Biochemist: The target is an Lrp/AsnC family transcriptional regulator from Actinomycetes.

Target sequence: MDEIDQTIVNLLRTDGRTSYAELARRVGLTAPSVQDRVTKLEKNGIITGYKAVVDSETIGLGITALIGIIPDNSADHLDICERLRAIPQIESCYFLAGVECYQLKVRVPKMGDLETLIHRVGAIPGVAQTRTTITLSTKWEDRPQPVPPEQAGP

Starting minibinder: MSLVDELVEISKEMADLLEDDDDAENLYEFHRKDNIMVKLFNSMSDEELEEAVERVKELSKDNKEMRQILYMLLVQRYERRLRKKKRRR

Structure prediction before any mutation:
């Protein structure tokens, strides 16, 4: 990925609706040349998709919480992960080093929905305990980091 | 002053601090008071906790910041209940 591709990725990650004409103007190429580069970035899996970013409270998901999962000695971590994957209220799932094996970010409409979700997660075989923290505010989230300067391989 | 009264009062103080959560002194004081609230919570009987939750719930009807404090209490109560159930097995 060359510097032009890095610039295109940075621009699209900041505003996914940036047109080929605007990208071309910003990097000093023609629109067809930029389109070819973007198509290759998509085919190679460097750009994996485009999504609208929404205000969760406005769409009715007013409660954000973090759930840590503490496994018991018999836990099958892959089975736990697959069961968590089936729960759409879980927006992120991170496998952790330490006492908690997974950290989840969840969003739900109301407090009763959170209680139901905590129960569902806690009922998964191998889950000994959950630790849930209500977020008070989101200071920032998913802020795009510039593509690091190109280095050796892959 | 009862544990219920103490928890309700510290809840009000914490809610006031959330009105400006970009202020460094407010964030520091919020976490200091949160530590006190946890100690009060852990010292309360189930009956005292239910009374405190009901009083905070009433205060939260017209106050967004009190509602955030209510949510903190509800999660802690629910996880306290879950820990008791798992230990009985």
């Amino acid at each position: 990925m060359d510097e032009i591709d890095q610039t295109i990725v940075n621009l699209l990650r900041t505003d996914g609706r940036t047109s080929y004409a605007e990208l071309a103007r910003r990097v000093g190429l023609t629109a067809p040349s930029v389109q070819d580069r973007v198509t290759k970035l998509e085919k190679n899996g460097i750009i994996t998709g485009y999504k609208a970013v929404v205000d969760s409270e406005t769409i009715g998901l007013g409660i954000t919480a973090l759930i840590g999962i503490i496994p018991d000695n018999s836990a099958d971590h892959l089975d736990i992960c697959e069961r968590l994957r089936a729960i759409p209220q879980i927006e992120s799932c991170y496998f952790l080093a330490g006492v908690e094996c997974y950290q989840l970010k969840v969003r739900v409409p109301k407090m009763g929905d959170l209680e139901t979700l905590i129960h569902r997660v806690g009922a998964i075989p191998g889950v000994a305990q959950t630790r849930t923290t209500i977020t008070l505010s989101t200071k920032w989230e998913d802020r795009p980091q510039p593509v690091p300067p190109e280095q050796a391989g892959p | 002053m009862s544990l219920v009264d103490e928890l309700v009062e510290i809840s009000k103080e914490m809610a006031d601090l959330l009105e400006d959560d970009d202020d460094a002194e407010n964030l520091y004081e919020f976490h200091r008071k949160d530590n006190i609230m946890v100690k009060l919570f852990n010292s309360m009987s189930d009956e005292e906790l239910e009374e405190a939750v009901e009083r905070v719930k009433e205060l939260s009807k017209d106050n967004k910041e009190m509602r955030q404090i209510l949510y903190m209490l509800l999660v802690q109560r629910y996880e306290r209940r879950l820990r008791k159930k798992k230990r009985r097995r």

Structural biologist: All structures and binding changes here are computed predictions, not observations.

Biochemist: In helix 4, the binder's Glu79 hydrogen-bonds to the target's Thr130 and Thr132 and lies against Arg131. Should I expect E79I to change binding?

Structural biologist: Yes, for the worse, by prediction. The new contacts are uncertain, but isoleucine's side chain cannot make those hydrogen bonds.

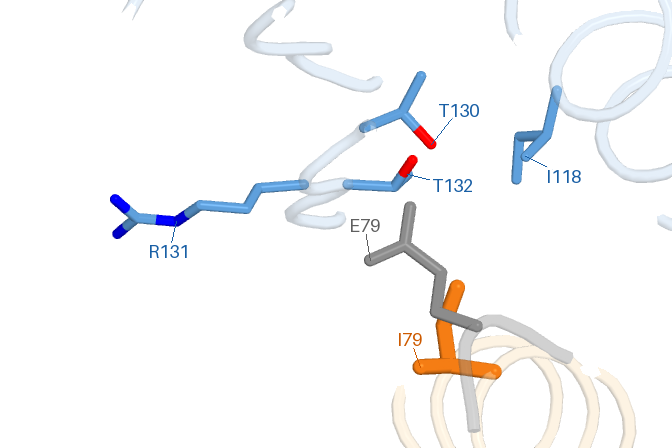
E79I beside target Thr130, Arg131 and Thr132, with the old side chain gray, the new orange and target residues blue. Only one of the repeated predictions is pictured each time, with dashes for its possible hydrogen bonds; the text goes by what most predictions agree on, which may be fewer bonds.

Biochemist: The binder's Arg83, also in helix 4, grazes target Gln129. Would R83Q be expected to raise or lower predicted binding?

Structural biologist: Neither, the model suggests. Glutamine grazes Gln129 too, so the charge seems dispensable. We keep the starting sequence.

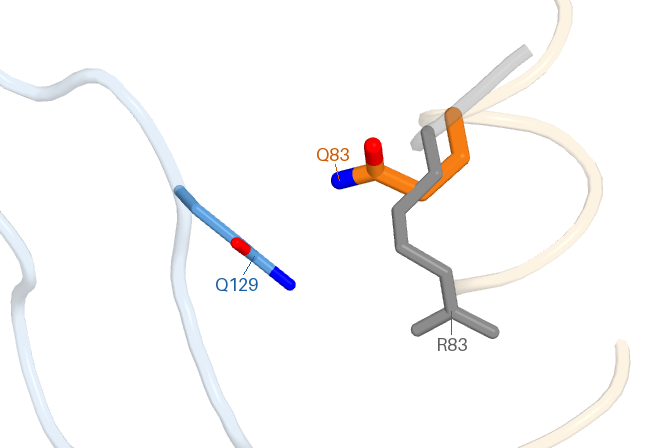
R83Q near target Gln129.

Biochemist: Asp34, in the binder's helix 2, has no steady target contact. Is D34T deleterious?

Structural biologist: It is predicted to be. No reliable complex emerges, and the contacts don't explain the loss.

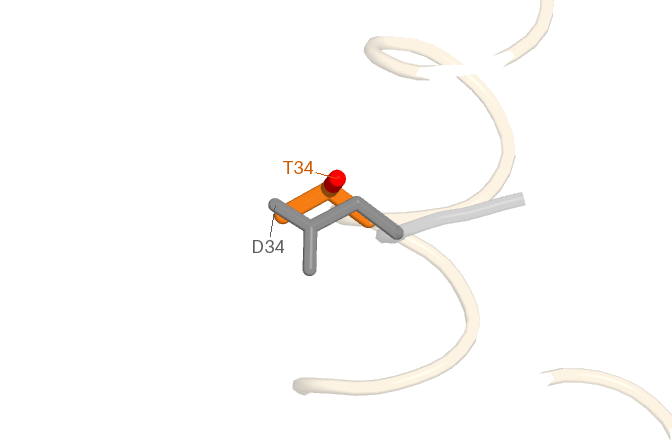
D34T, with no target residue nearby.

Biochemist: Tyr28, in that helix, also lacks steady contact. True or false: Y28K weakens predicted binding.

Structural biologist: False; predicted binding barely shifts, though the binder's placement is uncertain. We don't keep it.

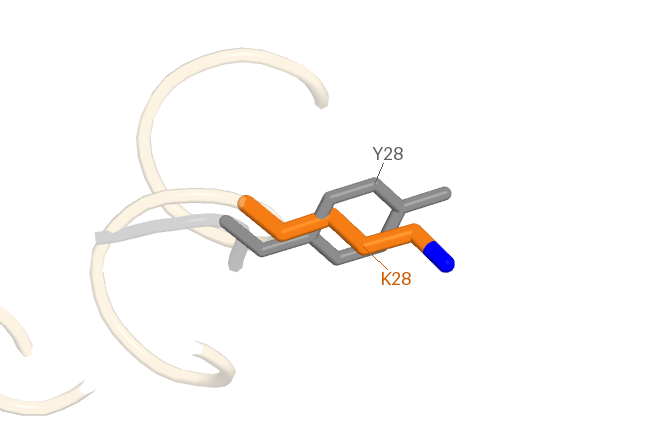
Y28K, with no target residue nearby.

Biochemist: Tyr78 in helix 4 rests on the target's Glu115 and Ile118, hydrogen-bonding to Glu115's backbone. Does Y78A enhance predicted affinity?

Structural biologist: Yes, as modelled, and this becomes the parent sequence. Alanine still touches Glu115, and its backbone hydrogen-bonds to target His119. The binder's Met72, Glu79 and Leu82 gain contacts while Asp21 and Val75 lose some, so removing the ring may let the helix settle differently.

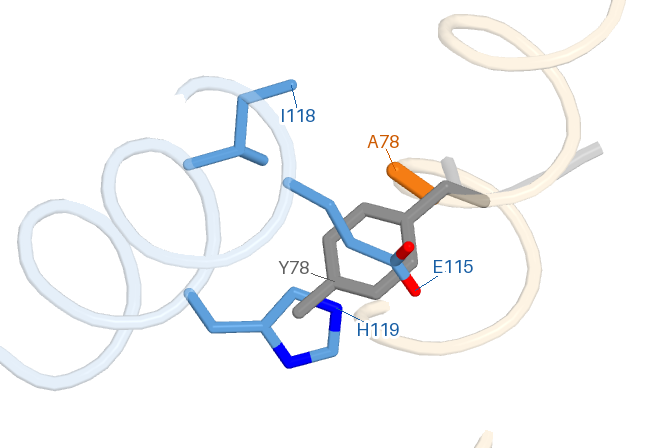
Y78A beside target Glu115, Ile118 and His119.

Biochemist: The binder's loop residue Asp21 hydrogen-bonds to target Ser137 and salt-bridges Lys139. In helix 4, Val75 touches target Thr132 and Ile134, and Leu82 touches His119, Gly122 and Thr130. Are D21S, V75I and L82I tolerated together?

Structural biologist: No, predicted affinity drops, with no dependable structure. Serine forfeits the charge and isoleucine at 75 may crowd the interface, but the mutations can't be separated.

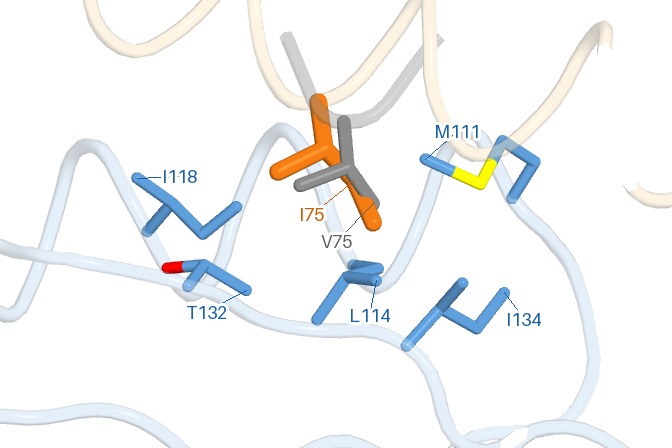
V75I near target Met111, Thr132 and Ile134.

Biochemist: The binder's Leu18, in helix 1, brushes target Leu136. Its Lys86, in helix 4, hydrogen-bonds to the backbone of target Gly122 and Val127. Should I expect L18A and K86Q, with D21M at the Lys139 salt bridge, to leave binding intact?

Structural biologist: No, expect it to worsen. The arrangement is unresolved, though losing two charged partners for the target could plausibly contribute.

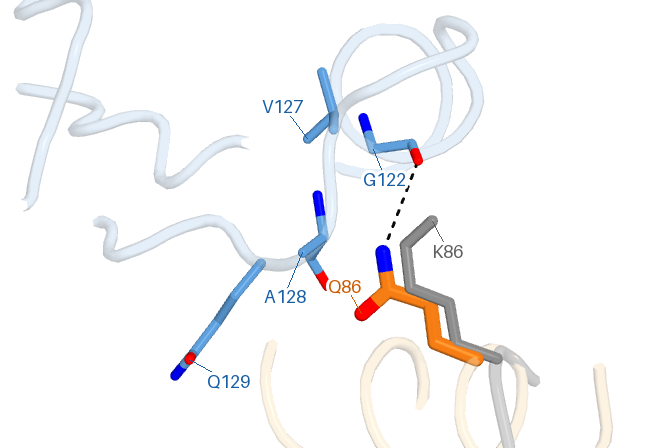
K86Q near target Gly122, Val127 and Ala128.

Biochemist: Tyr71 in helix 4 covers the target's Ile63, Met111 and Ile134. Would Y71N raise or lower predicted binding, combined with D21E at the salt bridge and V75A over Thr132 and Ile134?

Structural biologist: It is expected to raise it, giving a new parent sequence. Glu21 keeps both of aspartate's interactions, Asn71 touches only Met111, and Ala75 only Ile134. The binder's Asp22 loses its bridge to Lys139, and Met72 leaves Ile134. Smaller side chains may fit better here, but no mutation is isolated.

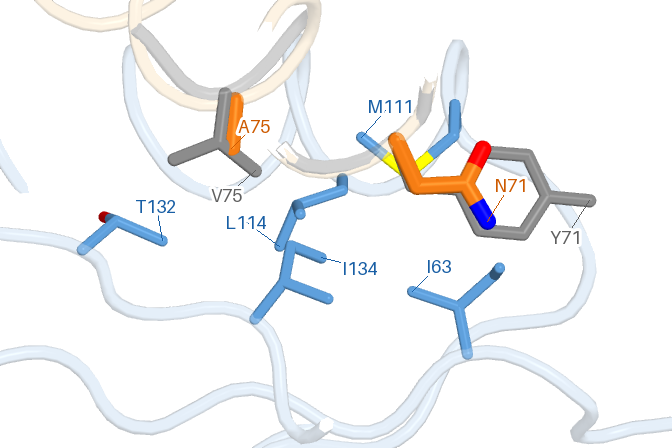
V75A and Y71N facing target Ile63, Met111, Thr132 and Ile134.

Biochemist: The binder's Glu79 still hydrogen-bonds to target Thr130 and Thr132. Is E79H deleterious?

Structural biologist: Yes, severely, in the prediction. The pose is unclear, but both histidine and isoleucine fall short, suggesting this strand favors a carboxylate.

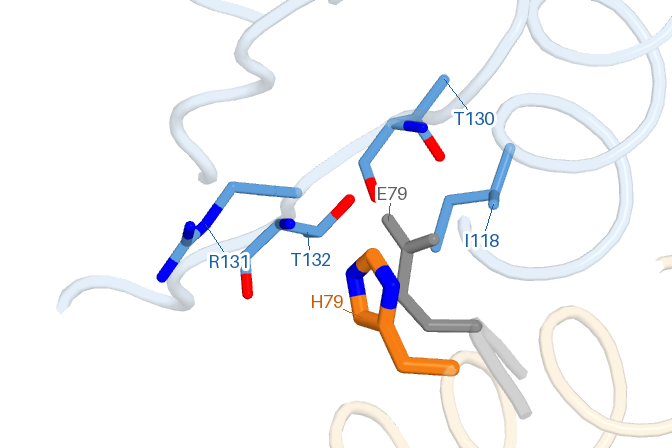
E79H beside target Thr130, Arg131 and Thr132.

Biochemist: Gln68 in helix 4 hydrogen-bonds to the backbone of target Leu136. True or false: Q68A weakens modelled binding.

Structural biologist: False; computed binding hardly moves. Alanine only skims Leu136, so that bond apparently adds little. The parent sequence keeps glutamine.

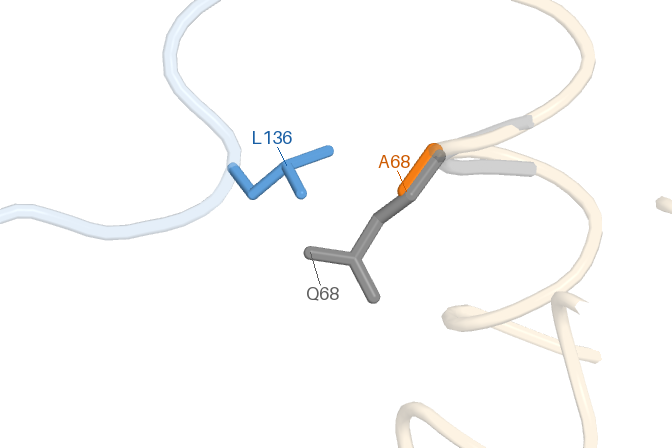
Q68A near target Leu136.

Biochemist: The binder's Leu18 still brushes Leu136, while Lys86 bonds to the Gly122 and Val127 backbone and touches target Ala128. Does L18A with K86M enhance computed affinity?

Structural biologist: No, predicted affinity is diminished. Ala18 has no lasting contact, and Met86 keeps only Ala128. Lysine's amino group suits the carbonyls at a helix end, which methionine cannot serve, although L18A may share the blame.

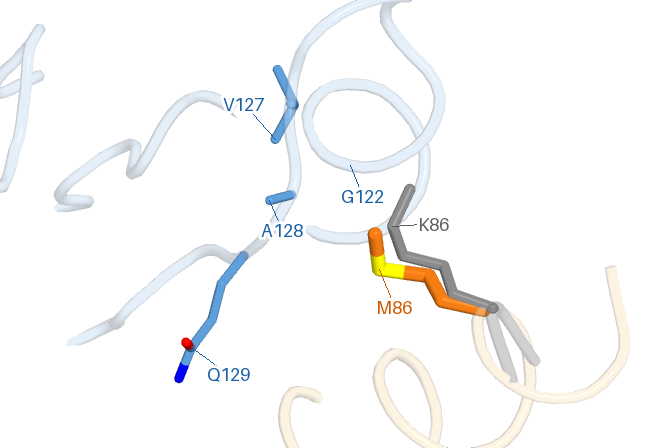
K86M near target Gly122, Val127 and Ala128.

Biochemist: Met72 in helix 4 leans on target Leu136. Is M72Y tolerated alongside Q68V and K86S, at the two residues bonding to target backbone?

Structural biologist: No, predicted affinity falls sharply, and the model can't place the binder reliably. Serine is probably too short to stand in for lysine, and tyrosine may be too bulky, but neither is isolated.

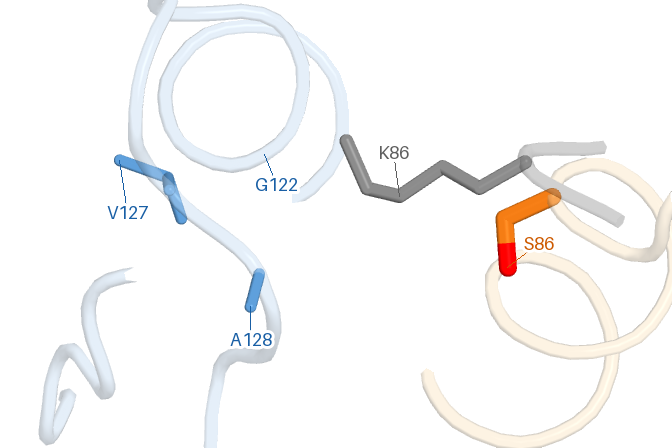
K86S near target Gly122, Val127 and Ala128.

Biochemist: The binder's Val38, in helix 2, has no steady contact, Glu79 holds the two target threonines, and Leu82 touches His119 and Gly122. Should I expect V38R, E79D and L82V to change binding?

Structural biologist: Yes, for the better, by prediction; this is the new parent sequence. Arg38 stays clear of the target, Asp79 preserves glutamate's hydrogen bonds, and Val82 meets Ile118 and Gly122. The binder's Met72 shifts from Leu136 to Ile134, Gln68 and Ala75 gain packing, and Ala78 loses contacts. Shorter side chains may seat the helix better, though credit belongs to the set.

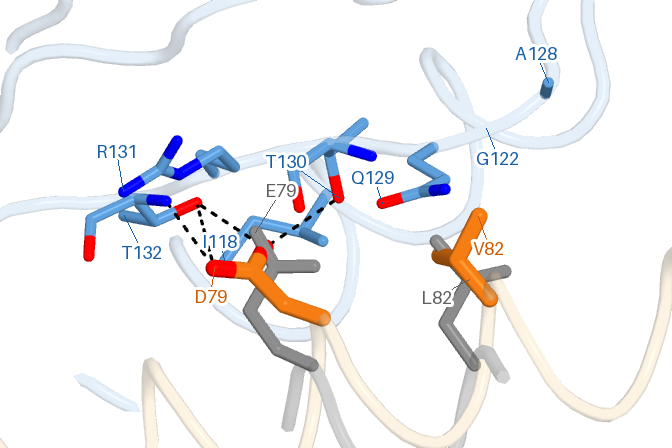
E79D and L82V near target Ile118, Gly122, Thr130 and Thr132.

Biochemist: The binder's Met72 now lies on Ile134, while Arg81, further along helix 4, has no steady contact. Would M72Q with R81E raise or lower predicted binding?

Structural biologist: Raise it, the model says, and both carry forward. Gln72 keeps that packing and hydrogen-bonds to the backbone of target Thr132 and Ile134. Glu81 touches target His119 as the binder's Lys85 leaves it, and Leu18 settles onto Leu136. An amide suits an exposed strand edge, though either mutation could drive the gain.

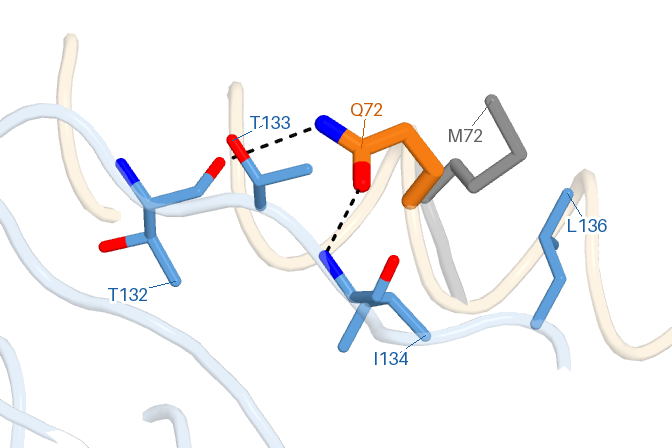
M72Q beside target Thr132, Thr133 and Ile134.

Biochemist: Ser45, in a binder loop, makes no steady target contact. Is S45T deleterious?

Structural biologist: No, it is predicted to be neutral. Threonine stays off the interface too, and we retain serine.

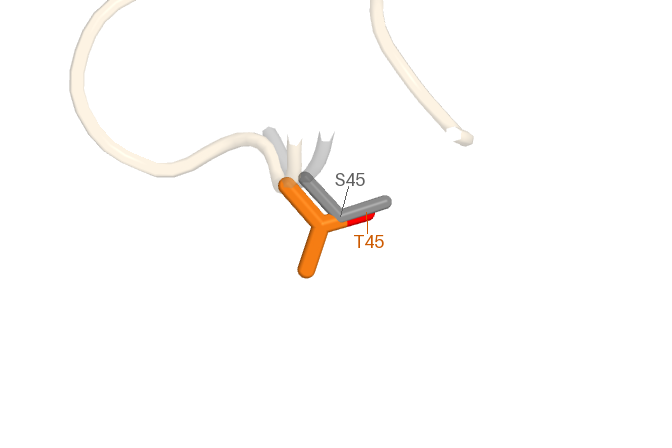
S45T, with no target residue nearby.

Biochemist: Leu27 in helix 2 likewise lacks steady contact. True or false: L27Q weakens computed binding.

Structural biologist: False; predicted binding strengthens, and we keep it. Gln27 makes no steady contact either, but the binder's Asp22 regains its salt bridge to target Lys139, so the effect is presumably indirect.

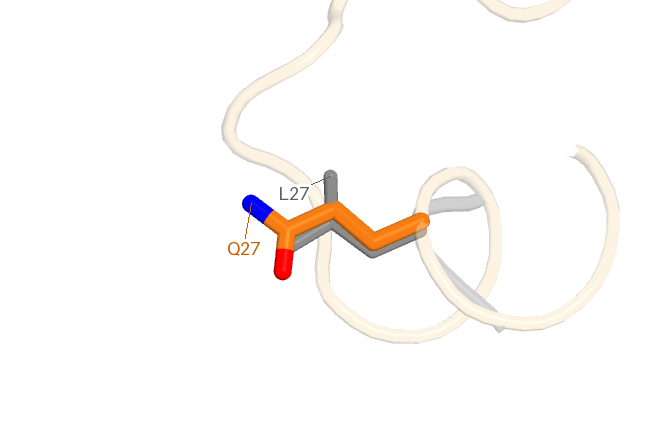
L27Q, with no target residue nearby.

Biochemist: Which design is best overall?

Structural biologist: The one carrying D21E, L27Q, V38R, Y71N, M72Q, V75A, Y78A, E79D, R81E and L82V. It is predicted to bind far better than the start, with a confidently modelled interface.

Best sequence: MSLVDELVEISKEMADLLEDEDDAENQYEFHRKDNIMRKLFNSMSDEELEEAVERVKELSKDNKEMRQILNQLLAQRADREVRKKKRRR

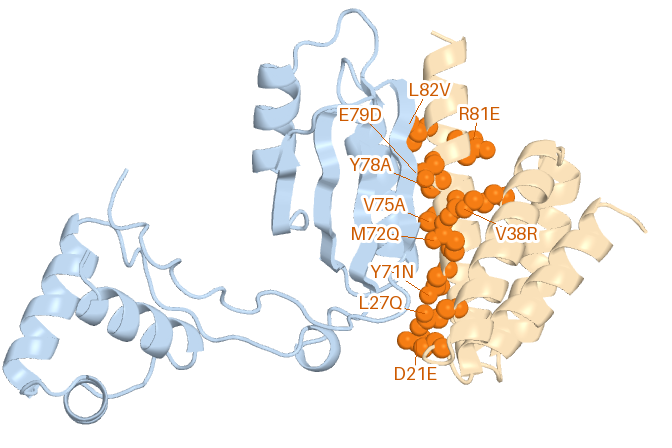
The final complex, target pale blue and binder pale orange, with side chains that differ from the start as orange spheres.

Biochemist: What does this target want from a binder?

Structural biologist: The predictions favor a helix with compact side chains at 71, 75, 78 and 82, facing the target's Met111, Ile134, Glu115, Ile118 and Gly122, although only Y78A is tested alone. They clearly favor a carboxylate at 79 for Thr130 and Thr132. With less certainty, they favor glutamine at 72 and lysine at 86 to hydrogen-bond to target backbone. Beyond that helix, the best design has acidic residues at 21 and 22 for Lys139, and hydrophobic Leu18 and Phe30 against Leu136.

Positions 68 and 83 look more forgiving. The predictions argue against isoleucine or histidine at 79, tyrosine at 78 and, tentatively, removing the charge at 21 or 86. Positions off the interface also need care, since threonine at 34 lowers predicted binding while glutamine at 27 raises it.